# Substitutions in a nanobody against a Heligmosomoides polygyrus protein

The starting design is a nanobody of 119 residues: QVQLVESGGGLVQAGGSLRLSCGASGTIEPPLYMGWYRQASGKQRELVASILRSGSTYYADSVKGRFTISRDNAKNTVYLQMNSLKPEDTAVYYCKAYLYVSGPLHAYWGQGTQVTVSS

Its target is an anticodon-binding domain-containing protein from Heligmosomoides polygyrus, possibly a single domain of it: MRPLVAPIKCSVLPISANERLNPIIDAVREELARYDLSYRVDDSAGSIGRRYARTDEIGIPFGVTVDFESEKEPWTVTLRHAESMEQIRLDLTELGSVVSALVSERMDWKTAQQKYPKFEAKSD

Here is the predicted structure of the unmutated complex.
Amino acid sequence: MRPLVAPIKCSVLPISANERLNPIIDAVREELARYDLSYRVDDSAGSIGRRYARTDEIGIPFGVTVDFESEKEPWTVTLRHAESMEQIRLDLTELGSVVSALVSERMDWKTAQQKYPKFEAKSD
Amino acid sequence: QVQLVESGGGLVQAGGSLRLSCGASGTIEPPLYMGWYRQASGKQRELVASILRSGSTYYADSVKGRFTISRDNAKNTVYLQMNSLKPEDTAVYYCKAYLYVSGPLHAYWGQGTQVTVSS
Repeated sequence: MRPLVAPIKCSVLPISANERLNPIIDAVREELARYDLSYRVDDSAGSIGRRYARTDEIGIPFGVTVDFESEKEPWTVTLRHAESMEQIRLDLTELGSVVSALVSERMDWKTAQQKYPKFEAKSD
Repeated sequence: QVQLVESGGGLVQAGGSLRLSCGASGTIEPPLYMGWYRQASGKQRELVASILRSGSTYYADSVKGRFTISRDNAKNTVYLQMNSLKPEDTAVYYCKAYLYVSGPLHAYWGQGTQVTVSS
């Protein structure tokens, strides 16, 4: 589903239930809301890979993951593009503008990949 | 310009108390997030306590029950009440804030204040 027409633009996926991630999760929620980007938090049980699969099944075009690297300064998140299954890591302060540009098709995913470091999840 | 100014650090005996303050100036909206971090000599900076604009708080396990974070939105100030201080709490304490300034979100750090707990 094209991001422009998807009802929910982002899943927000905490890597852990540990409440030390809550400030970052809440900052992500506020950032997305500031840009009028609809989202849902997926803090369900299971591996991150299974939650990515759930995001894909319900047609959500982007996944934003908050992990333990996110809390190192400066705060970062990963952004997953559902169609390509590729990910980047970006500063939290840039998240809203980047996702907004991708959803509105002002930027394509390839351009985002050129601007930000690729993120490759390590195997368990 | 947004500036964060810490105060309240110093030397105290183990078991004592200190109250740190961090004032944010040059902002229109209350900060989204304000937090206290500390860095002991030779160690990485770690989050100690934080408070969101909503009032929700977080504490590191090492300080739960001893430290209390609070905020005064009218003054854009965050406080860290530190009770039952231990020598292991000795560090430079830094204030951090996330604020919306002219649209975009920005992160700001204070200069740090030394806390020294003698045994």

Every structure and outcome here comes from computation, and nothing has been measured. Numbering is sequential along each chain and follows no antibody scheme.

The nanobody sits on a largely helical, acidic surface. In its first binding loop, CDR1, Glu29 forms a salt bridge with target Arg34, Leu32 rests on target Ala27 and Glu30, and Tyr33 meets target Pro23 and Trp75. CDR2 covers parts of the target between Glu19 and Asp26. In CDR3, Lys96 pairs with target Glu73, Tyr98 lies against target Trp75, Tyr100 hydrogen-bonds to target Glu31, and Leu105 touches target Thr93. Each trial is compared with the working design, the best one so far.

Trial 1. With Y98R, predicted affinity falls sharply. Binder Tyr98 lies against the indole ring of target Trp75, whereas the arginine variant cannot be placed reliably. A flexible, charged side chain may suit this spot poorly, and the starting design stays.

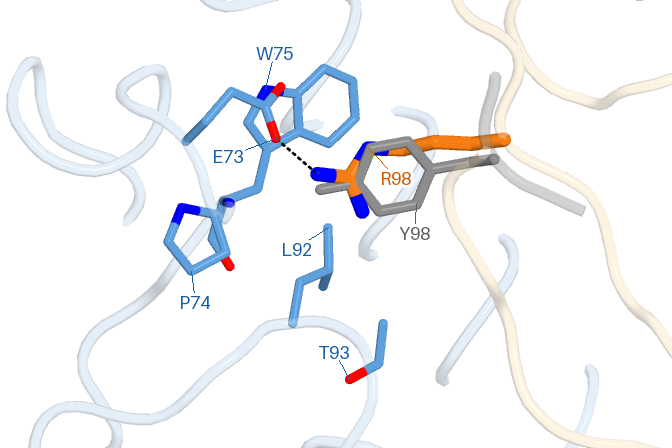
Y98R is shown near target Glu73, Trp75 and Leu92, with the old side chain gray, the new one orange and target residues blue. Only one of the repeated predictions is pictured each time, with dashes for its possible hydrogen bonds; the text counts only contacts that most of the models share.

Trial 2. I28T and Y98L together are predicted to be strongly advantageous. Binder position 28, in CDR1, has no consistent target contact before or after, while Leu98 takes over the contact with target Trp75. A smaller hydrophobic side chain may fit the indole better, but neither substitution is tested alone. Both enter the working design.

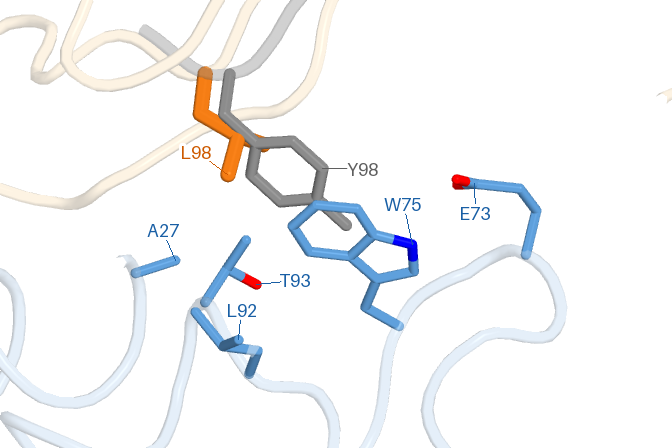
Y98L is shown with target Ala27, Trp75 and Leu92.

Trial 3. L32Y is predicted to be severely damaging. Binder Leu32 rests on Ala27 and Glu30 of the target helix, and with tyrosine no dependable binding arrangement emerges. There may be too little room for a rigid ring so close to the helix. Leu32 stays.

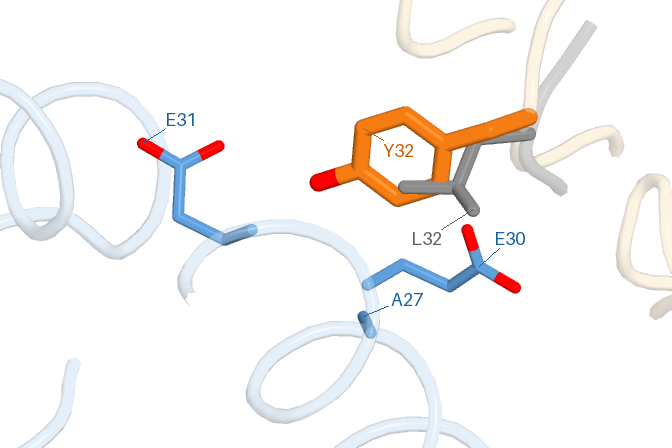
L32Y is shown beside target Ala27, Glu30 and Glu31.

Trial 4. Predicted affinity falls steeply with Y100Q. Binder Tyr100 hydrogen-bonds to target Glu31 and leans on target Arg34, while the variant's placement is uncertain. Glutamine can also form hydrogen bonds, but it may lack the reach and flat surface to do both jobs. Tyr100 stays.

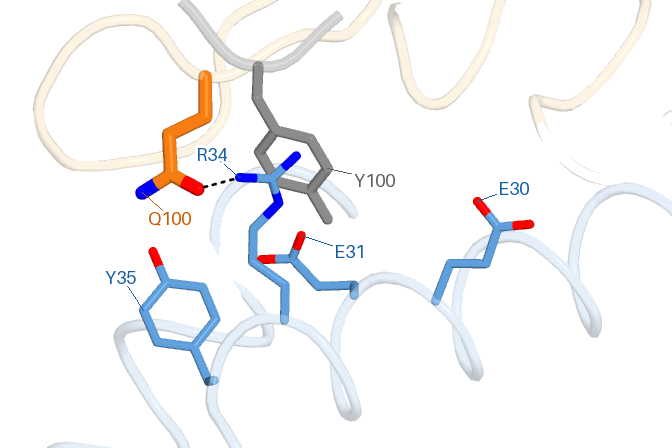
Y100Q is shown among target Glu30, Glu31, Arg34 and Tyr35.

Trial 5. Combining L32Y with H106S makes predicted affinity fall a long way. In the working design, Leu32 contacts target Ala27 and Glu30, and His106 in CDR3 only grazes target Thr93. The variant yields no trustworthy complex. Since L32Y alone suffices for a large loss, little can be learned about Ser106, and neither is kept.

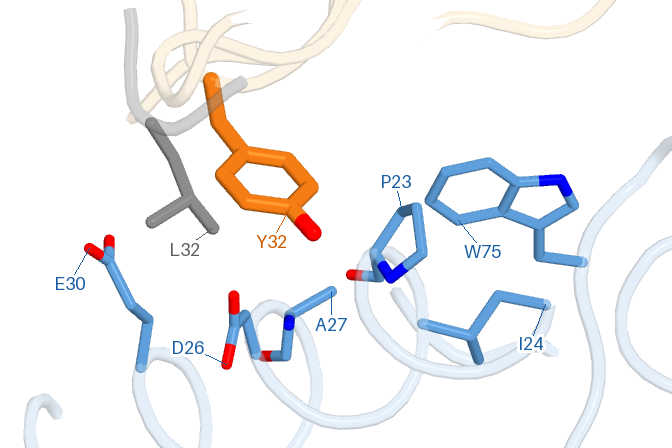
L32Y is shown with target Pro23, Asp26, Ala27 and Glu30.

Trial 6. The CDR3 pair G103D and L105V is predicted to be highly damaging. Binder Gly103 brushes target Arg34 and Leu105 sits against target Thr93, but the variant has no well-defined position. Losing glycine could restrict the loop, aspartate could be repelled by the acidic surface, or valine could be too short. These possibilities cannot be separated, and both substitutions are dropped.

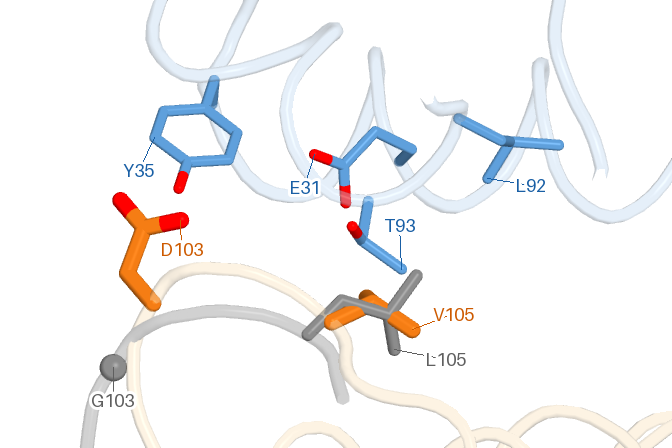
G103D and L105V are laid onto the earlier design's pose near target Glu31, Tyr35 and Thr93.

Trial 7. With L52N, predicted affinity rises. Binder Leu52, in CDR2, puts a nonpolar side chain against target Asp26, and Asn52 turns that contact into a hydrogen bond. An amide is a natural donor for a carboxylate, which probably explains the gain. Asn52 joins the working design.

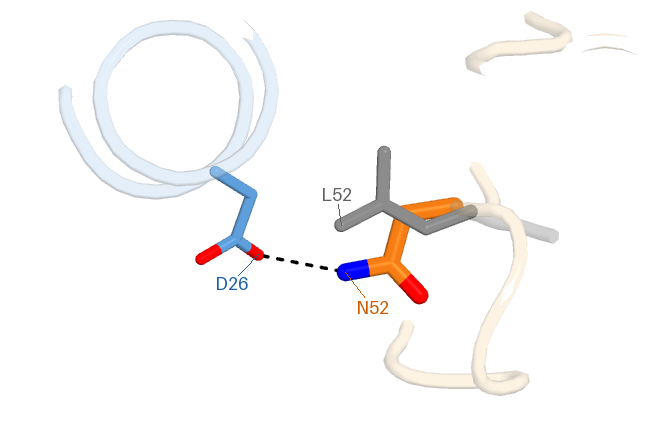
L52N is shown next to target Asp26.

Trial 8. Y33L is predicted to be damaging. Binder Leu33 keeps the tyrosine's contacts with target Pro23 and Trp75 and adds target Ala27. Elsewhere, the hydrogen bond from framework Tyr37 moves from target Glu73 to Trp75, and binder Tyr58 leaves target Glu19. The ring may help seat the surrounding interface, so an added local contact need not be a gain. Tyr33 stays.

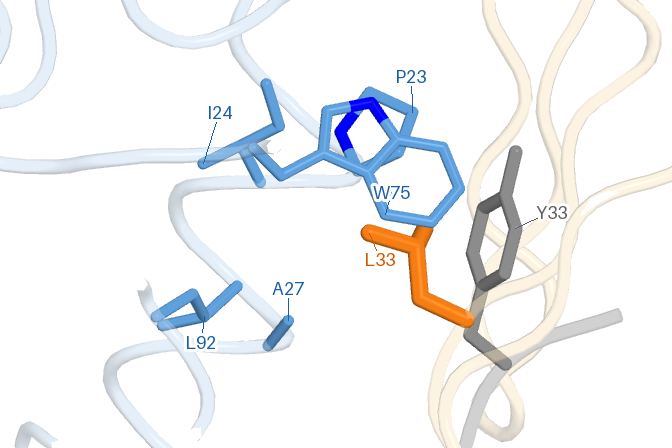
Y33L is shown with target Pro23, Ala27 and Trp75.

Trial 9. Y33M brings a large fall in predicted affinity. Binder Met33 still touches target Pro23 and Trp75, but binder Tyr37 again loses its hydrogen bond to target Glu73, and binder Tyr58 trades contact with target Glu19 for a hydrogen bond to Arg20. A flexible chain seems a poor stand-in for a ring, though the contacts do not explain why it fares worse than leucine. The working design is unchanged.

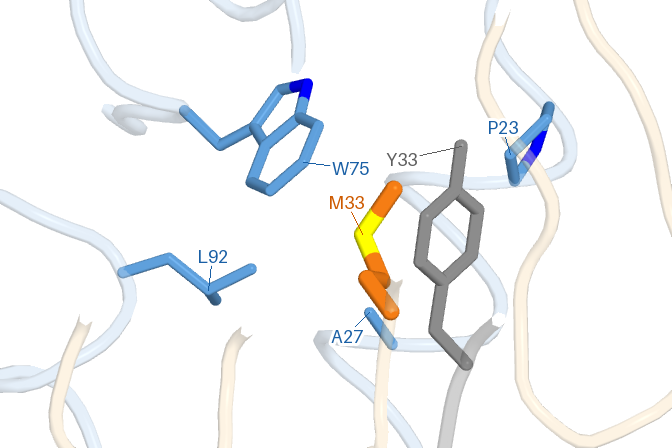
Y33M is shown near target Pro23, Ala27 and Trp75.

Trial 10. Y33F is predicted to be advantageous. Binder Phe33 preserves the contacts with target Pro23 and Trp75, and binder Tyr37 gains packing against target Glu73. Only a hydroxyl is removed, which suggests that the ring is the useful part and that the polar tip carries a cost here. Phe33 is carried forward.

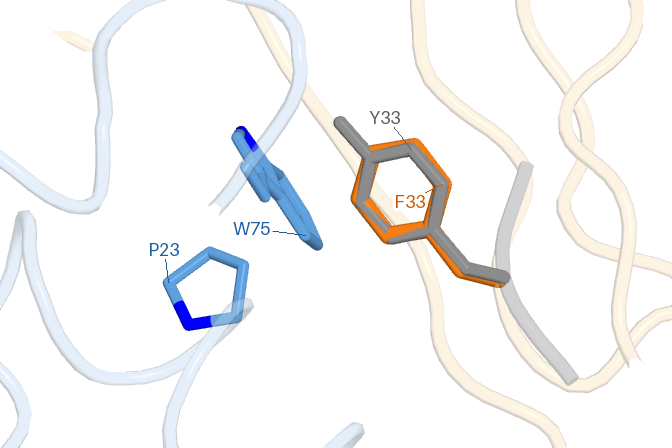
Y33F is shown with target Pro23 and Trp75.

Trial 11. Predicted affinity falls with L105T. Like leucine, binder Thr105 touches target Thr93, and it adds a hydrogen bond to target Glu31. However, binder Tyr100 loses its own bond to Glu31, while binder Leu32 and Phe33 lose contact with target Ala27 and Pro23, respectively. The new bond appears to come at the expense of existing interactions. Leu105 stays.

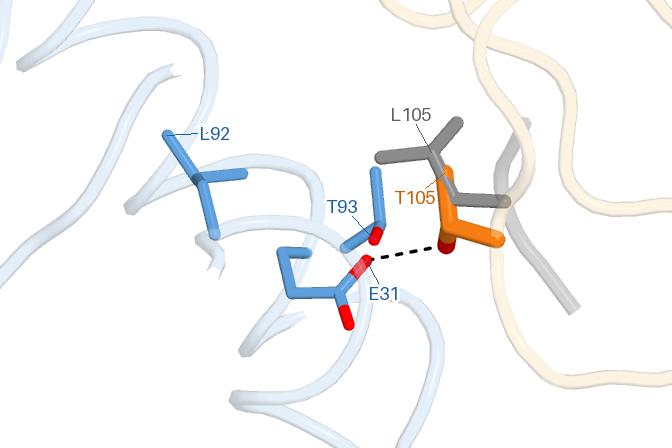
L105T is shown beside target Glu31, Leu92 and Thr93.

Trial 12. L98I is predicted to be tolerated, leaving modelled affinity about level. Either isomer lies against target Trp75, so this binder position seems to accept both shapes of a medium-sized hydrophobic side chain. With no clear gain, the working design keeps Leu98.

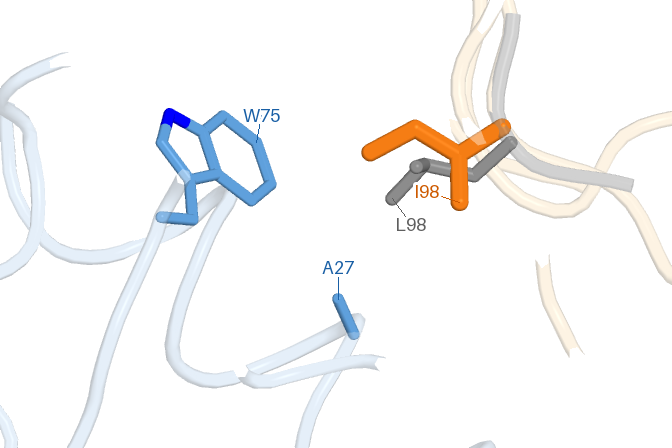
L98I is shown near target Ala27 and Trp75.

Trial 13. With F33I, predicted affinity falls sharply. Binder Ile33 still reaches target Pro23 and Trp75, but the nanobody shifts. Although new contacts form, framework Tyr37 loses its hydrogen bond to target Glu73 and framework Lys64 its salt bridge to target Glu19. This again suggests that the ring helps set the binder's orientation. Phe33 stays.

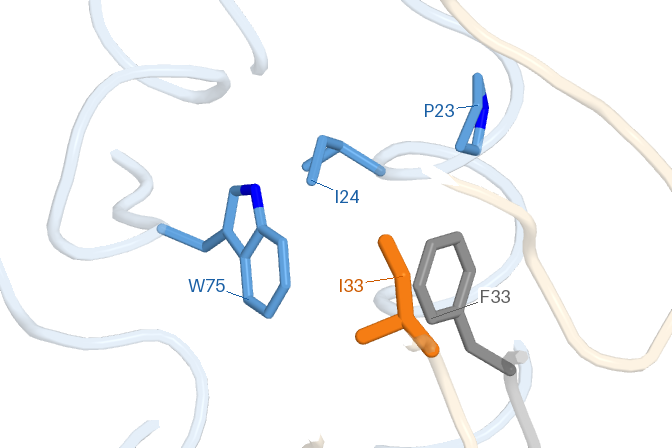
F33I is shown with target Pro23, Ile24 and Trp75.

Trial 14. F33Q and K96S are jointly predicted to be damaging. Binder Gln33 retains contact with target Pro23 and Trp75 and adds a hydrogen bond to the Pro23 backbone. Binder Ser96 makes no lasting contact, giving up the lysine's salt bridge to target Glu73. The missing ring, the missing charge or both could be responsible. Neither substitution is kept.

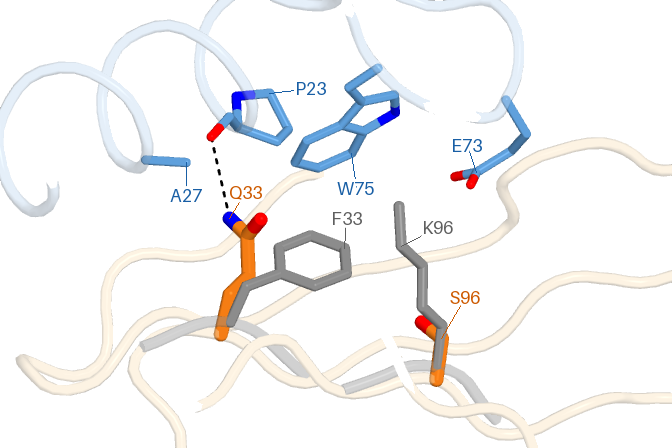
F33Q and K96S are shown with target Pro23, Glu73 and Trp75.

Trial 15. Y100E makes predicted affinity fall. Binder Glu100 forms a salt bridge with target Arg34, but the tyrosine's hydrogen bond to target Glu31 is gone, as is the bridge from binder Glu29 to Arg34. One salt bridge thus replaces another, and the added negative charge is probably unwelcome near target Glu30 and Glu31. Tyr100 stays.

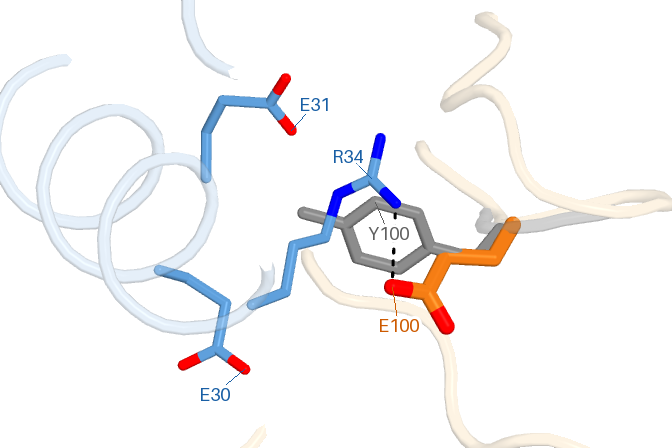
Y100E is shown beside target Glu30, Glu31 and Arg34.

Trial 16. L98V with L105P is predicted to be severely damaging. The two binder leucines contact target Trp75 and Thr93, respectively, and the variant has no convincing bound structure. Valine may fall short of the indole and proline may distort CDR3, but their effects cannot be told apart. Both are discarded.

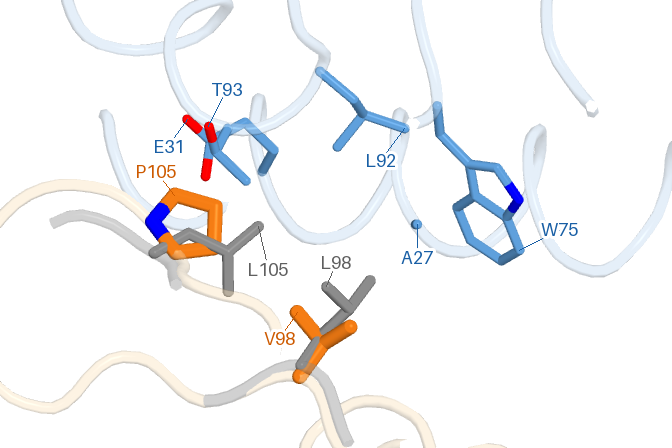
L98V and L105P are laid onto the earlier design's pose near target Trp75, Leu92 and Thr93.

The best design overall carries I28T, Y33F, L52N and Y98L: QVQLVESGGGLVQAGGSLRLSCGASGTTEPPLFMGWYRQASGKQRELVASINRSGSTYYADSVKGRFTISRDNAKNTVYLQMNSLKPEDTAVYYCKALLYVSGPLHAYWGQGTQVTVSS

Its predicted affinity is far above that of the starting design, and its interface is modelled with confidence.

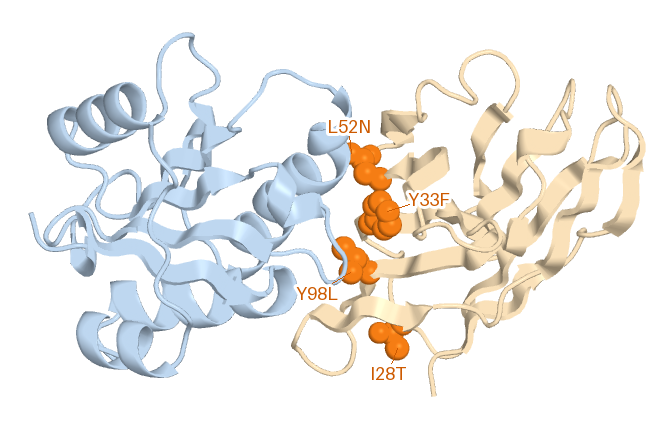
The whole final complex is shown with the target pale blue, the binder pale orange and the side chains that differ from the start as orange spheres.

Against this target, the predictions favor a hydrophobic center with polar partners around it. Binder position 33 does best with an aromatic ring against target Pro23 and Trp75, preferably phenylalanine. Leucine or isoleucine suits position 98 beside the same tryptophan. Leucine remains the best tested choice at position 32, on target Ala27 and Glu30, and at position 105, on target Thr93.

Around that center, the predictions favor neutral hydrogen-bond donors: binder Asn52 for target Asp26 and binder Tyr100 for target Glu31. The modelled interface also has salt bridges from binder Glu29, Lys64 and Lys96 to target Arg34, Glu19 and Glu73, respectively, though none is tested alone. The predictions argue against tyrosine at binder position 32, nonaromatic residues at 33, arginine at 98, glutamine or glutamate at 100, and new polar contacts that take a partner away from an existing one.